The target is a flavodoxin-like domain-containing protein from Companilactobacillus.

Target sequence: MGLYLWEEKHMKSIVIYFSESGNTKKAAQFIAQETHSDIDELKPIKPYPDNYDQLVERSGDEIDNNIHPEIDKNLNFSDYNVIYLGYPTWYHRTPMIIDSFFDTYDLSSKTIIPFTTTYSSEFDESKPFIEKIASTKNVTLSPGFRANSNTEIKKYLAK

Starting nanobody (VHH), numbered sequentially along the chain: EVQLVESGGGLVQPGGSLTLSCAASGSTSSIFPMAWYRQAPGKKRELVAGITRGGRTDYADSVKGRFTISRDNAKNSVYLQMNSLRAEDTAVYYCAVLYLDDYGRDHWGQGTLVTVSS

Predicted structure:
């Protein structure tokens, strides 16, 4: 038998994403489809406003004051080895809810594959921030990618 | 609410130069990422150049070596120096403030037309 069943078990994965514009949700859905992963959304207990200017004000306040918005602890990661973690690039960094995710869940020994949606930025804009968060946790951070199109997603997944 | 006003567009011959300016005003007192986009007739809007809060620049391949983005934080302004202009550079040029980069287009000005023609 040239293929070990343990590799299939070690490839059980989930896509966890935060999205306000819908762009990251769309990317997360395609990644979950292509990787046969489960999928779930990170949502703050206090929803972000729909109005763009109010969203800018709240997200800016979170960054300026190091506010980690509260999220529900309703997910169980014991069955997953790999987490695709999706977020929009905000203020050239990760949104503060990504800090909340790592605060709320013990992700020890998991592999984290970050992906971001942008309009013009590359993954490099948010990369230092996800690296800093991950460096304080017992996780393996895989190379991340920009997920602005199905073509970009397929290119990453083909590696 | 941020207001963006582009200026400096016009008619120029191939090989010529123009400087575009974008002034940001309103409730923004912070230094934010800014970018120039362009849209030629019948084409999608495309990124031309961006500048981060820290001053790092990025350019579309089609303009590298010919265009330079810069900013003046005291004036809350961004500039695009366009040299060695070509007919393919003809477009409406927009500046943008990219607070939430993933949204991209919510905060751009009315645009300024650049026409490159003999």
């Amino acid at each position: 038998m040239g293929l070990y069943l343990w590799e299939e078990k070690h490839m059980k994965s989930i896509v966890i994403y935060f999205s306000e514009s819908g762009n990251t949700k769309k990317a997360a859905q395609f990644i979950a489809q292509e990787t046969h992963s489960d999928i779930d959304e990170l949502k703050p207990i206090k929803p972000y406003p729909d109005n763009y200017d109010q969203l800018v004000e709240r997200s800016g306040d979170e960054i300026d004051n190091n506010i980690h918005p509260e999220i529900d602890k309703n997910l169980n990661f014991s069955d997953y080895n790999v987490i695709y973690l999706g977020y929009p690039t905000w203020y050239h960094r990760t949104p503060m809810i990504i800090d909340s995710f790592f605060d709320t869940y013990d992700l020890s020994s998991k592999t984290i594959i970050p992906f971001t949606t942008t309009y013009s930025s590359e993954f490099d804009e948010s990369k230092p921030f996800i690296e800093k968060i991950a460096s304080t946790k017992n996780v393996t951070l895989s190379p991340g990618f920009r997920a602005n199109s199905n073509t970009e997603i397929k290119k990453y997944l083909a590696k | 609410e941020v207001q963006l006003v582009e200026s400096g567009g016009g008619l120029v011959q191939p090989g010529g130069s123009l400087t575009l300016s974008c002034a940001a005003s309103g409730s923004t007192s912070s230094i934010f990422p800014m970018a120039w986009y362009r849209q030629a007739p019948g084409k999608k809007r495309e990124l031309v150049a961006g500048i981060t809060r820290g001053g790092r620049t990025d350019y579309a391949d089609s303009v590298k070596g010919r265009f330079t983005i810069s900013r003046d934080n005291a004036k809350n302004s961004v500039y695009l120096q366009m040299n060695s202009l070509r007919a393919e550079d003809t477009a409406v040029y927009y500046c943008a403030v990219l607070y939430l980069d993933d949204y991209g287009r919510d905060h751009w000005g009315q645009g300024t037309l650049v026409t490159v023609s003999s």

All structures and binding effects described here are computed predictions, not measurements.

## Step 1: L100→D

With L100→D in CDR3, the binder ends up with worse predicted binding. Neither version settles into a reliable position on the target, so there are no contacts to explain the difference. The starting sequence remains the working design, the best so far and the base for the next change.

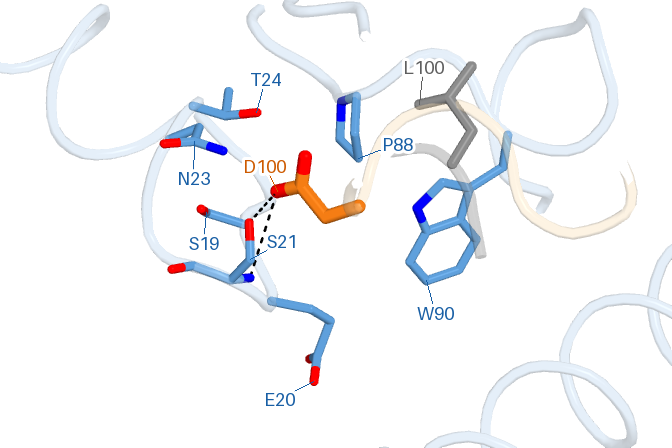
L100→D, with the old binder laid onto the new pose, showing the old side chain in gray, the new one in orange and target S19, E20, S21, N23, T24, P88 and W90 in blue. In every panel, a dashed line is a polar contact in that particular model; the description keeps to bonds found in a majority of the models.

## Step 2: L98→I and G104→N

Swap in L98→I and G104→N, both in CDR3, and the nanobody is predicted to be a stronger binder. It now takes up a defined position, with N104 resting against target Y119 and I98 just grazing target H92.

A β-branched isoleucine and the loss of a flexible glycine could each help the loop hold its shape, but because the changes come together, neither can be given the credit. Both enter the working design.

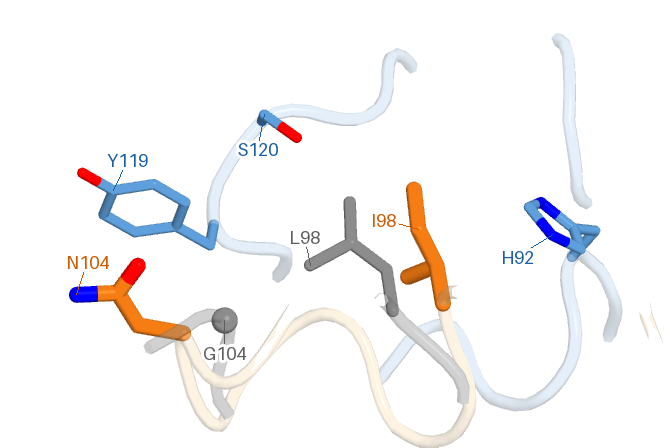
L98→I and G104→N, with target H92, Y119 and S120.

## Step 3: P33→W

P33→W in CDR1 greatly improves predicted binding. Tryptophan lies against target Y91 and H92, just as proline does, but the contacts around it change. Binder S30 gains a hydrogen bond to target D53, and binder F32 settles onto G60 and I63 in a target helix. In exchange, binder R53 loses its salt bridge to target D64, and binder Y99 stops leaning on target V56 and Y91.

Removing proline's backbone constraint may let CDR1 seat F32 on the helix, so the benefit need not come from the tryptophan ring itself. W33 is carried forward.

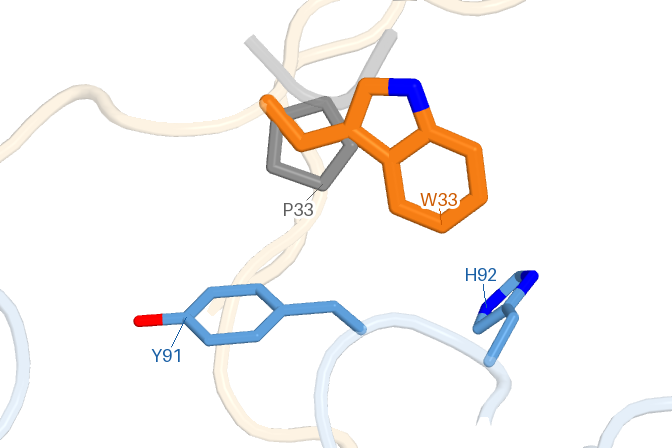
P33→W, with target Y91 and H92.

## Step 4: W33→I

As for W33→I, the binder ends up binding better in the prediction. Isoleucine keeps the contact with target Y91 and gives up the one with H92. Binder S29 takes over from S30 in hydrogen bonding to target D53, S30 meets target Y52, and binder Y37 loses its hydrogen bond to target H92.

A compact hydrophobic side chain seems sufficient beside the Y91 ring, and it may leave CDR1 more room to settle. The working design now carries I33.

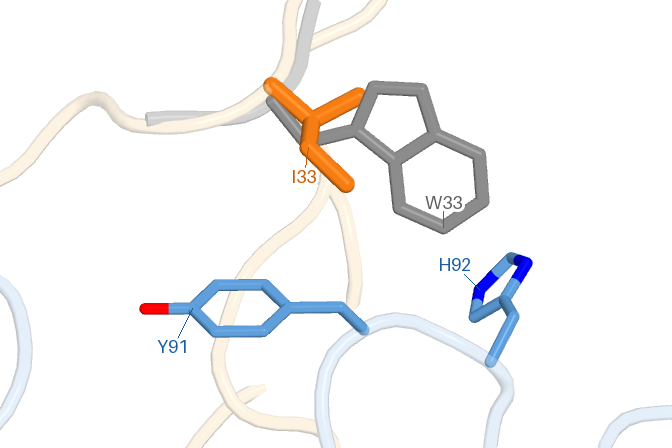
W33→I, with target Y91 and H92.

## Step 5: R105→V

Swap in R105→V in CDR3 and the result is a far weaker predicted binder. Arginine lies along target Y119, whereas valine finds no lasting partner. The losses spread: binder D102 drops its backbone hydrogen bond with target T89, and binder S29 and S30 lose their contacts with target D53 and Y52.

Arginine's long chain and flat, charged tip suit an aromatic ring, and valine is probably too short to reach it. R105 stays.

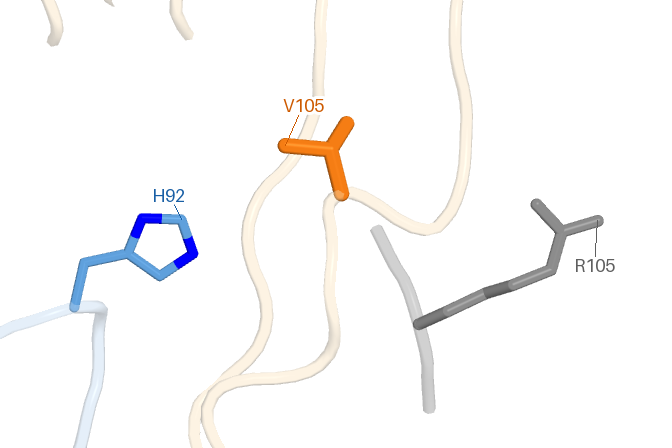
R105→V, with the old binder laid onto the new pose and target H92 drawn.

## Step 6: D101→R

D101→R in CDR3 has essentially no effect on predicted binding. Aspartate makes backbone hydrogen bonds with target T89 and Y119, sits against T89 and hydrogen bonds to S121. Arginine trades these for packing against target Y119.

Its neighbors adjust. Binder L100 gains contact with target V56 and a backbone hydrogen bond with Y91, while binder D102 bonds to the backbone of target Y119 and releases S21. The CDR1 contacts from S29 to target D53 and from S30 to target Y52 also go. Gains and losses appear to cancel, and the working design keeps D101.

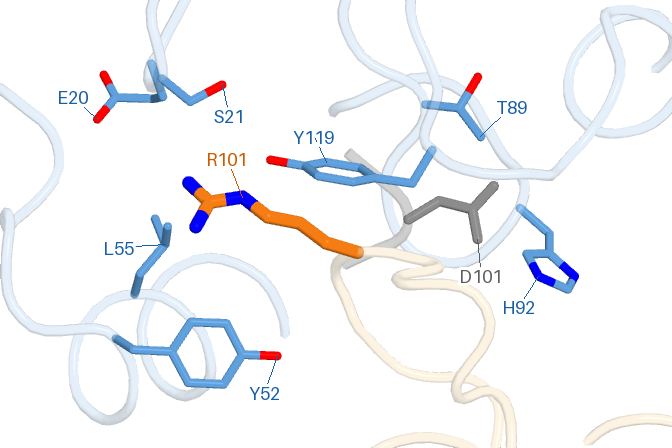
D101→R, with target E20, S21, Y52, L55, T89, H92 and Y119.

## Step 7: S29→K and L100→F

With S29→K in CDR1 and L100→F in CDR3, the binder is expected to bind worse. Lysine loses serine's hydrogen bond to target D53 and forms no stable replacement, despite their opposite charges. Phenylalanine keeps leucine's target partners Y52, L55, W90 and Y91, and adds V56, S59 and a backbone hydrogen bond with Y91.

The binder also shifts on the target. Its D101 leaves target T89 and bonds to Y52, its D102 picks up target Y119, and its S30 comes away from target Y52. A larger side chain can touch more without improving the whole design, although either change could be responsible here. Neither is kept.

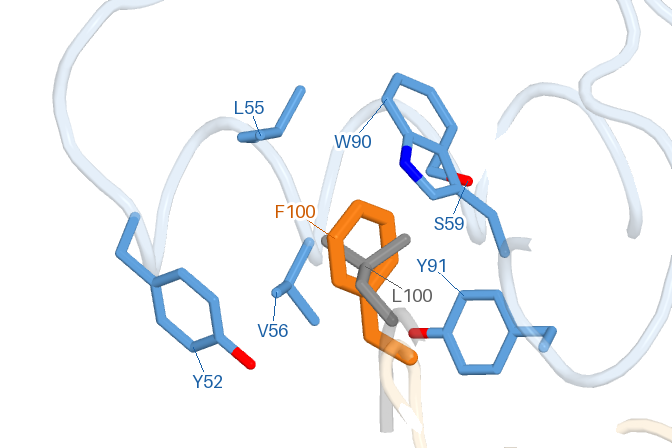
L100→F, with target Y52, L55, V56, S59, W90 and Y91.

## Step 8: F32→V

Swap in F32→V in CDR1 and the nanobody is modelled as a weaker binder. Phenylalanine spans target G60, I63, D64 and Y91, while valine reaches only G60 and Y91. Binder G54 loses its backbone hydrogen bond to target D64, and binder S30 and R105 part from target Y52 and Y119.

New contacts from binder Y37, R53 and Y99 to target H92, D64 and V56, respectively, apparently fail to compensate. Glycine leaves an open spot on a helix surface, and a broad ring probably covers target G60 better than valine can. F32 stays.

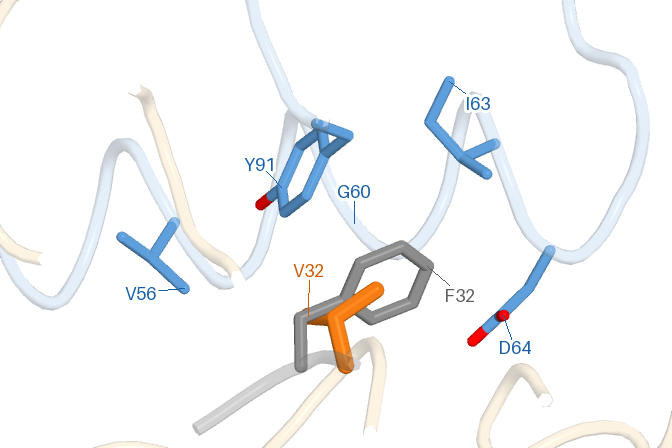
F32→V, with target V56, G60, I63, D64 and Y91.

## Step 9: D106→Y

D106→Y in CDR3 leaves predicted binding about where it was. Aspartate hydrogen bonds to target H92, and tyrosine rests against the same residue instead. Binder D101 loses its backbone pairing with target Y119, and binder D102 loses a hydrogen bond to target N23 and its contact with P88. The new packing may offset those losses, but it brings no net gain, so D106 is retained.

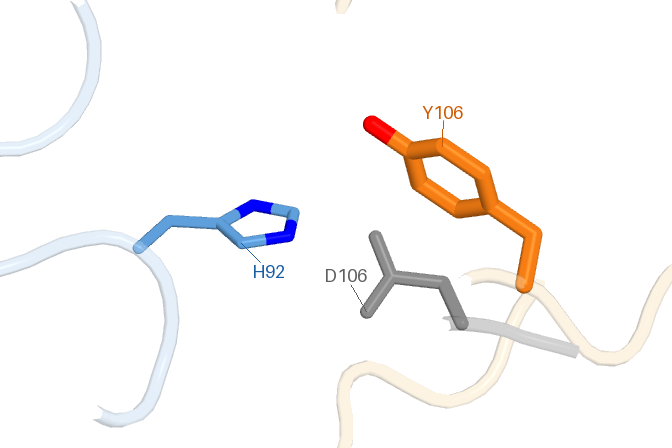
D106→Y, with target H92.

## Step 10: D101→Q

As for D101→Q, the binder is predicted to bind about as well as before. Glutamine only brushes target Y52 and T89, without aspartate's hydrogen bonds. Binder D102 loses hydrogen bonds to target N23 and T89, and binder Y103 moves from target S21 to Y119.

The contacts do not explain why this costs so little. Together with step 6, the result suggests that binder position 101 does not need a negative charge. The working design is unchanged.

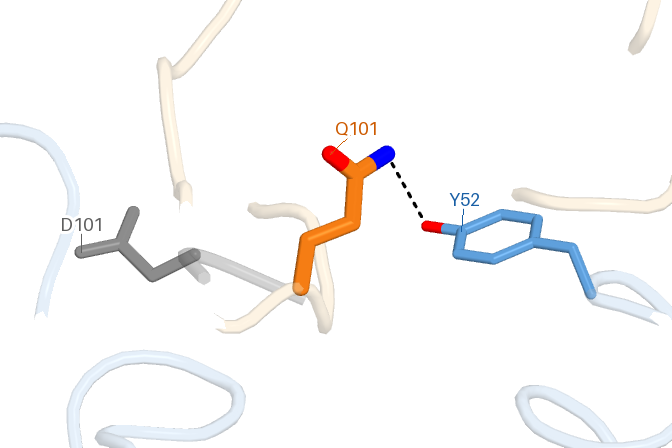
D101→Q, with the old binder laid onto the new pose and target Y52 drawn.

## Step 11: I33→A

Swap in I33→A in CDR1 and the predicted binding ends up weaker. Isoleucine presses against target Y91, alanine hardly reaches it, and no other contact changes. This suggests that avoiding proline is only part of what position 33 needs, and that enough hydrophobic bulk to meet the ring also matters. I33 stays.

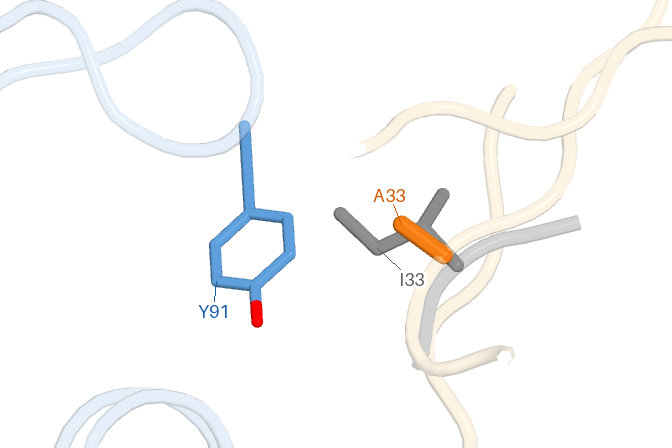
I33→A, with target Y91.

## Step 12: F32→P

F32→P sharply weakens predicted binding. Proline touches target V56 and Y91 but abandons G60, I63 and D64. Binder L100 gains target V56, while binder S30 loses target Y52.

Like valine, proline cannot cover the helix as phenylalanine does. The larger penalty may reflect leaving target G60 bare as well, or the constraint proline puts on the CDR1 backbone. The working design keeps F32.

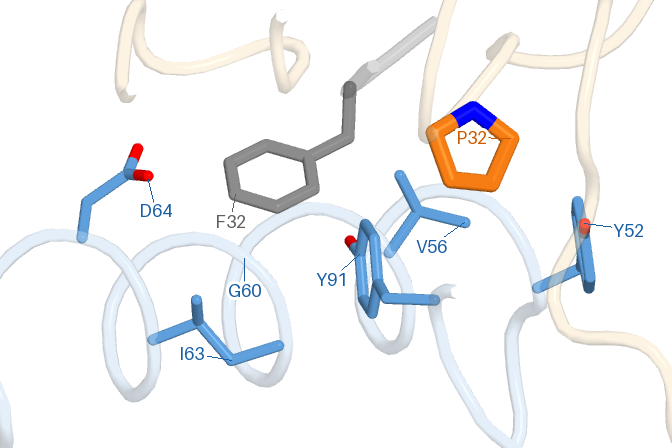
F32→P, with target Y52, V56, G60, I63, D64 and Y91.

## Step 13: Y99→L

With Y99→L in CDR3, the binder ends up with much the same computed affinity. Both residues make a backbone-to-backbone hydrogen bond with target Y91, and the other contacts hold. Because that bond uses no side-chain atoms, the aromatic ring appears dispensable. Leucine offers no advantage, so it is not adopted.

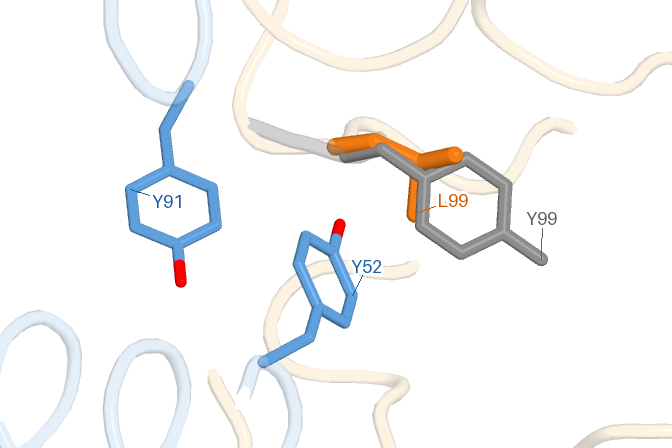
Y99→L, with target Y52 and Y91.

## Step 14: Y99→V

Swap in Y99→V and the nanobody becomes a stronger predicted binder. The backbone hydrogen bond with target Y91 persists, and the gains lie elsewhere: binder S30 moves from target Y52 to D53 and V56, and binder L100 also reaches V56.

Valine branches at its β-carbon and favors an extended backbone. It may therefore position this stretch of CDR3 better than either tyrosine or leucine does. V99 joins the working design.

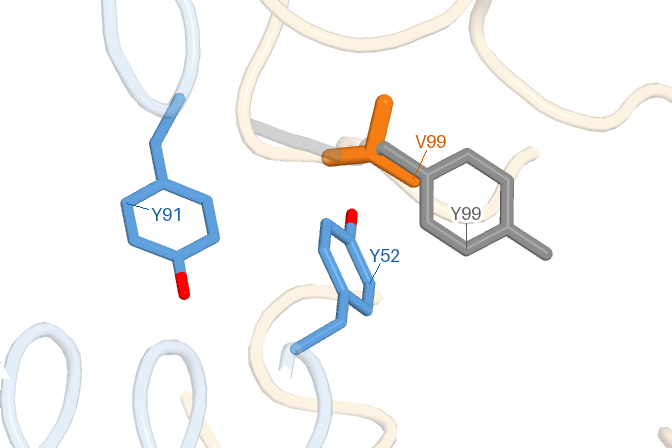
Y99→V, with target Y52 and Y91.

## Step 15: T52→D

T52→D in the binder's CDR2 greatly weakens predicted binding. Threonine hydrogen bonds to target D64, and with aspartate in its place the binder can no longer be placed reliably. The likely cause is that a hydrogen bond donor gives way to a negative charge facing another negative charge. T52 stays.

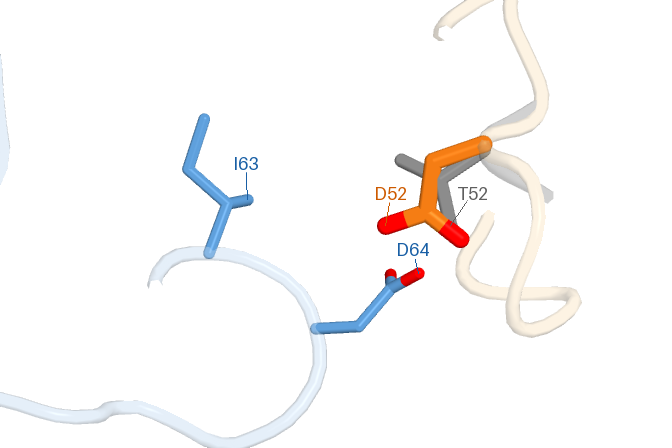
T52→D, with the variant laid onto the earlier design's pose and target I63 and D64 drawn.

## The final design

The best design overall is the working design from step 14, which carries P33→I, L98→I, Y99→V and G104→N relative to the start. It is predicted to bind far better than the starting nanobody, and its interface is modelled with confidence.

Final sequence: EVQLVESGGGLVQPGGSLTLSCAASGSTSSIFIMAWYRQAPGKKRELVAGITRGGRTDYADSVKGRFTISRDNAKNSVYLQMNSLRAEDTAVYYCAVIVLDDYNRDHWGQGTLVTVSS

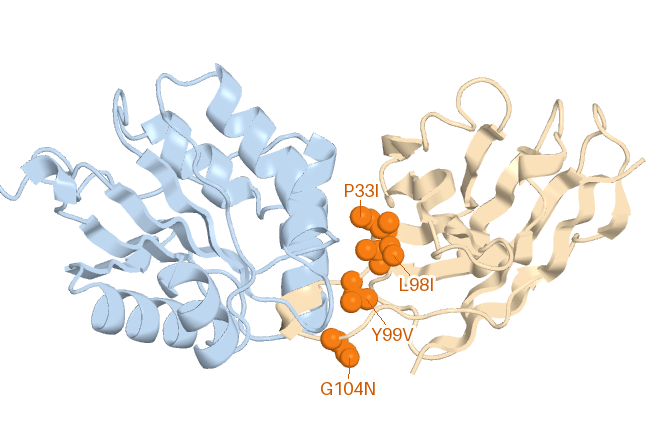
The whole final complex, with the target in pale blue, the binder in pale orange and the side chains that differ from the start as orange spheres.

## What this target wants

The predictions favor hydrophobic cover for target Y91 and the neighboring helix. On the binder, that means a broad ring at position 32, a compact but substantial side chain such as isoleucine at 33, and leucine at 100 among target Y52, L55, V56, W90 and Y91. Valine is preferred at binder position 99, which holds the target through its backbone. I98 and N104 are supported only as a pair.

Around this core, the predictions favor a hydrogen bond donor at binder position 52, facing target D64, and the long reach of binder R105 toward target Y119. Binder D102 hydrogen bonds to target S21, N23, T89 and T117, though no step changes it. Binder positions 101 and 106 tolerate the substitutions tried, without benefit.

The predictions argue against shrinking binder F32, I33 or R105, placing proline at 32 or 33, introducing aspartate at 52 or 100, and combining S29→K with L100→F.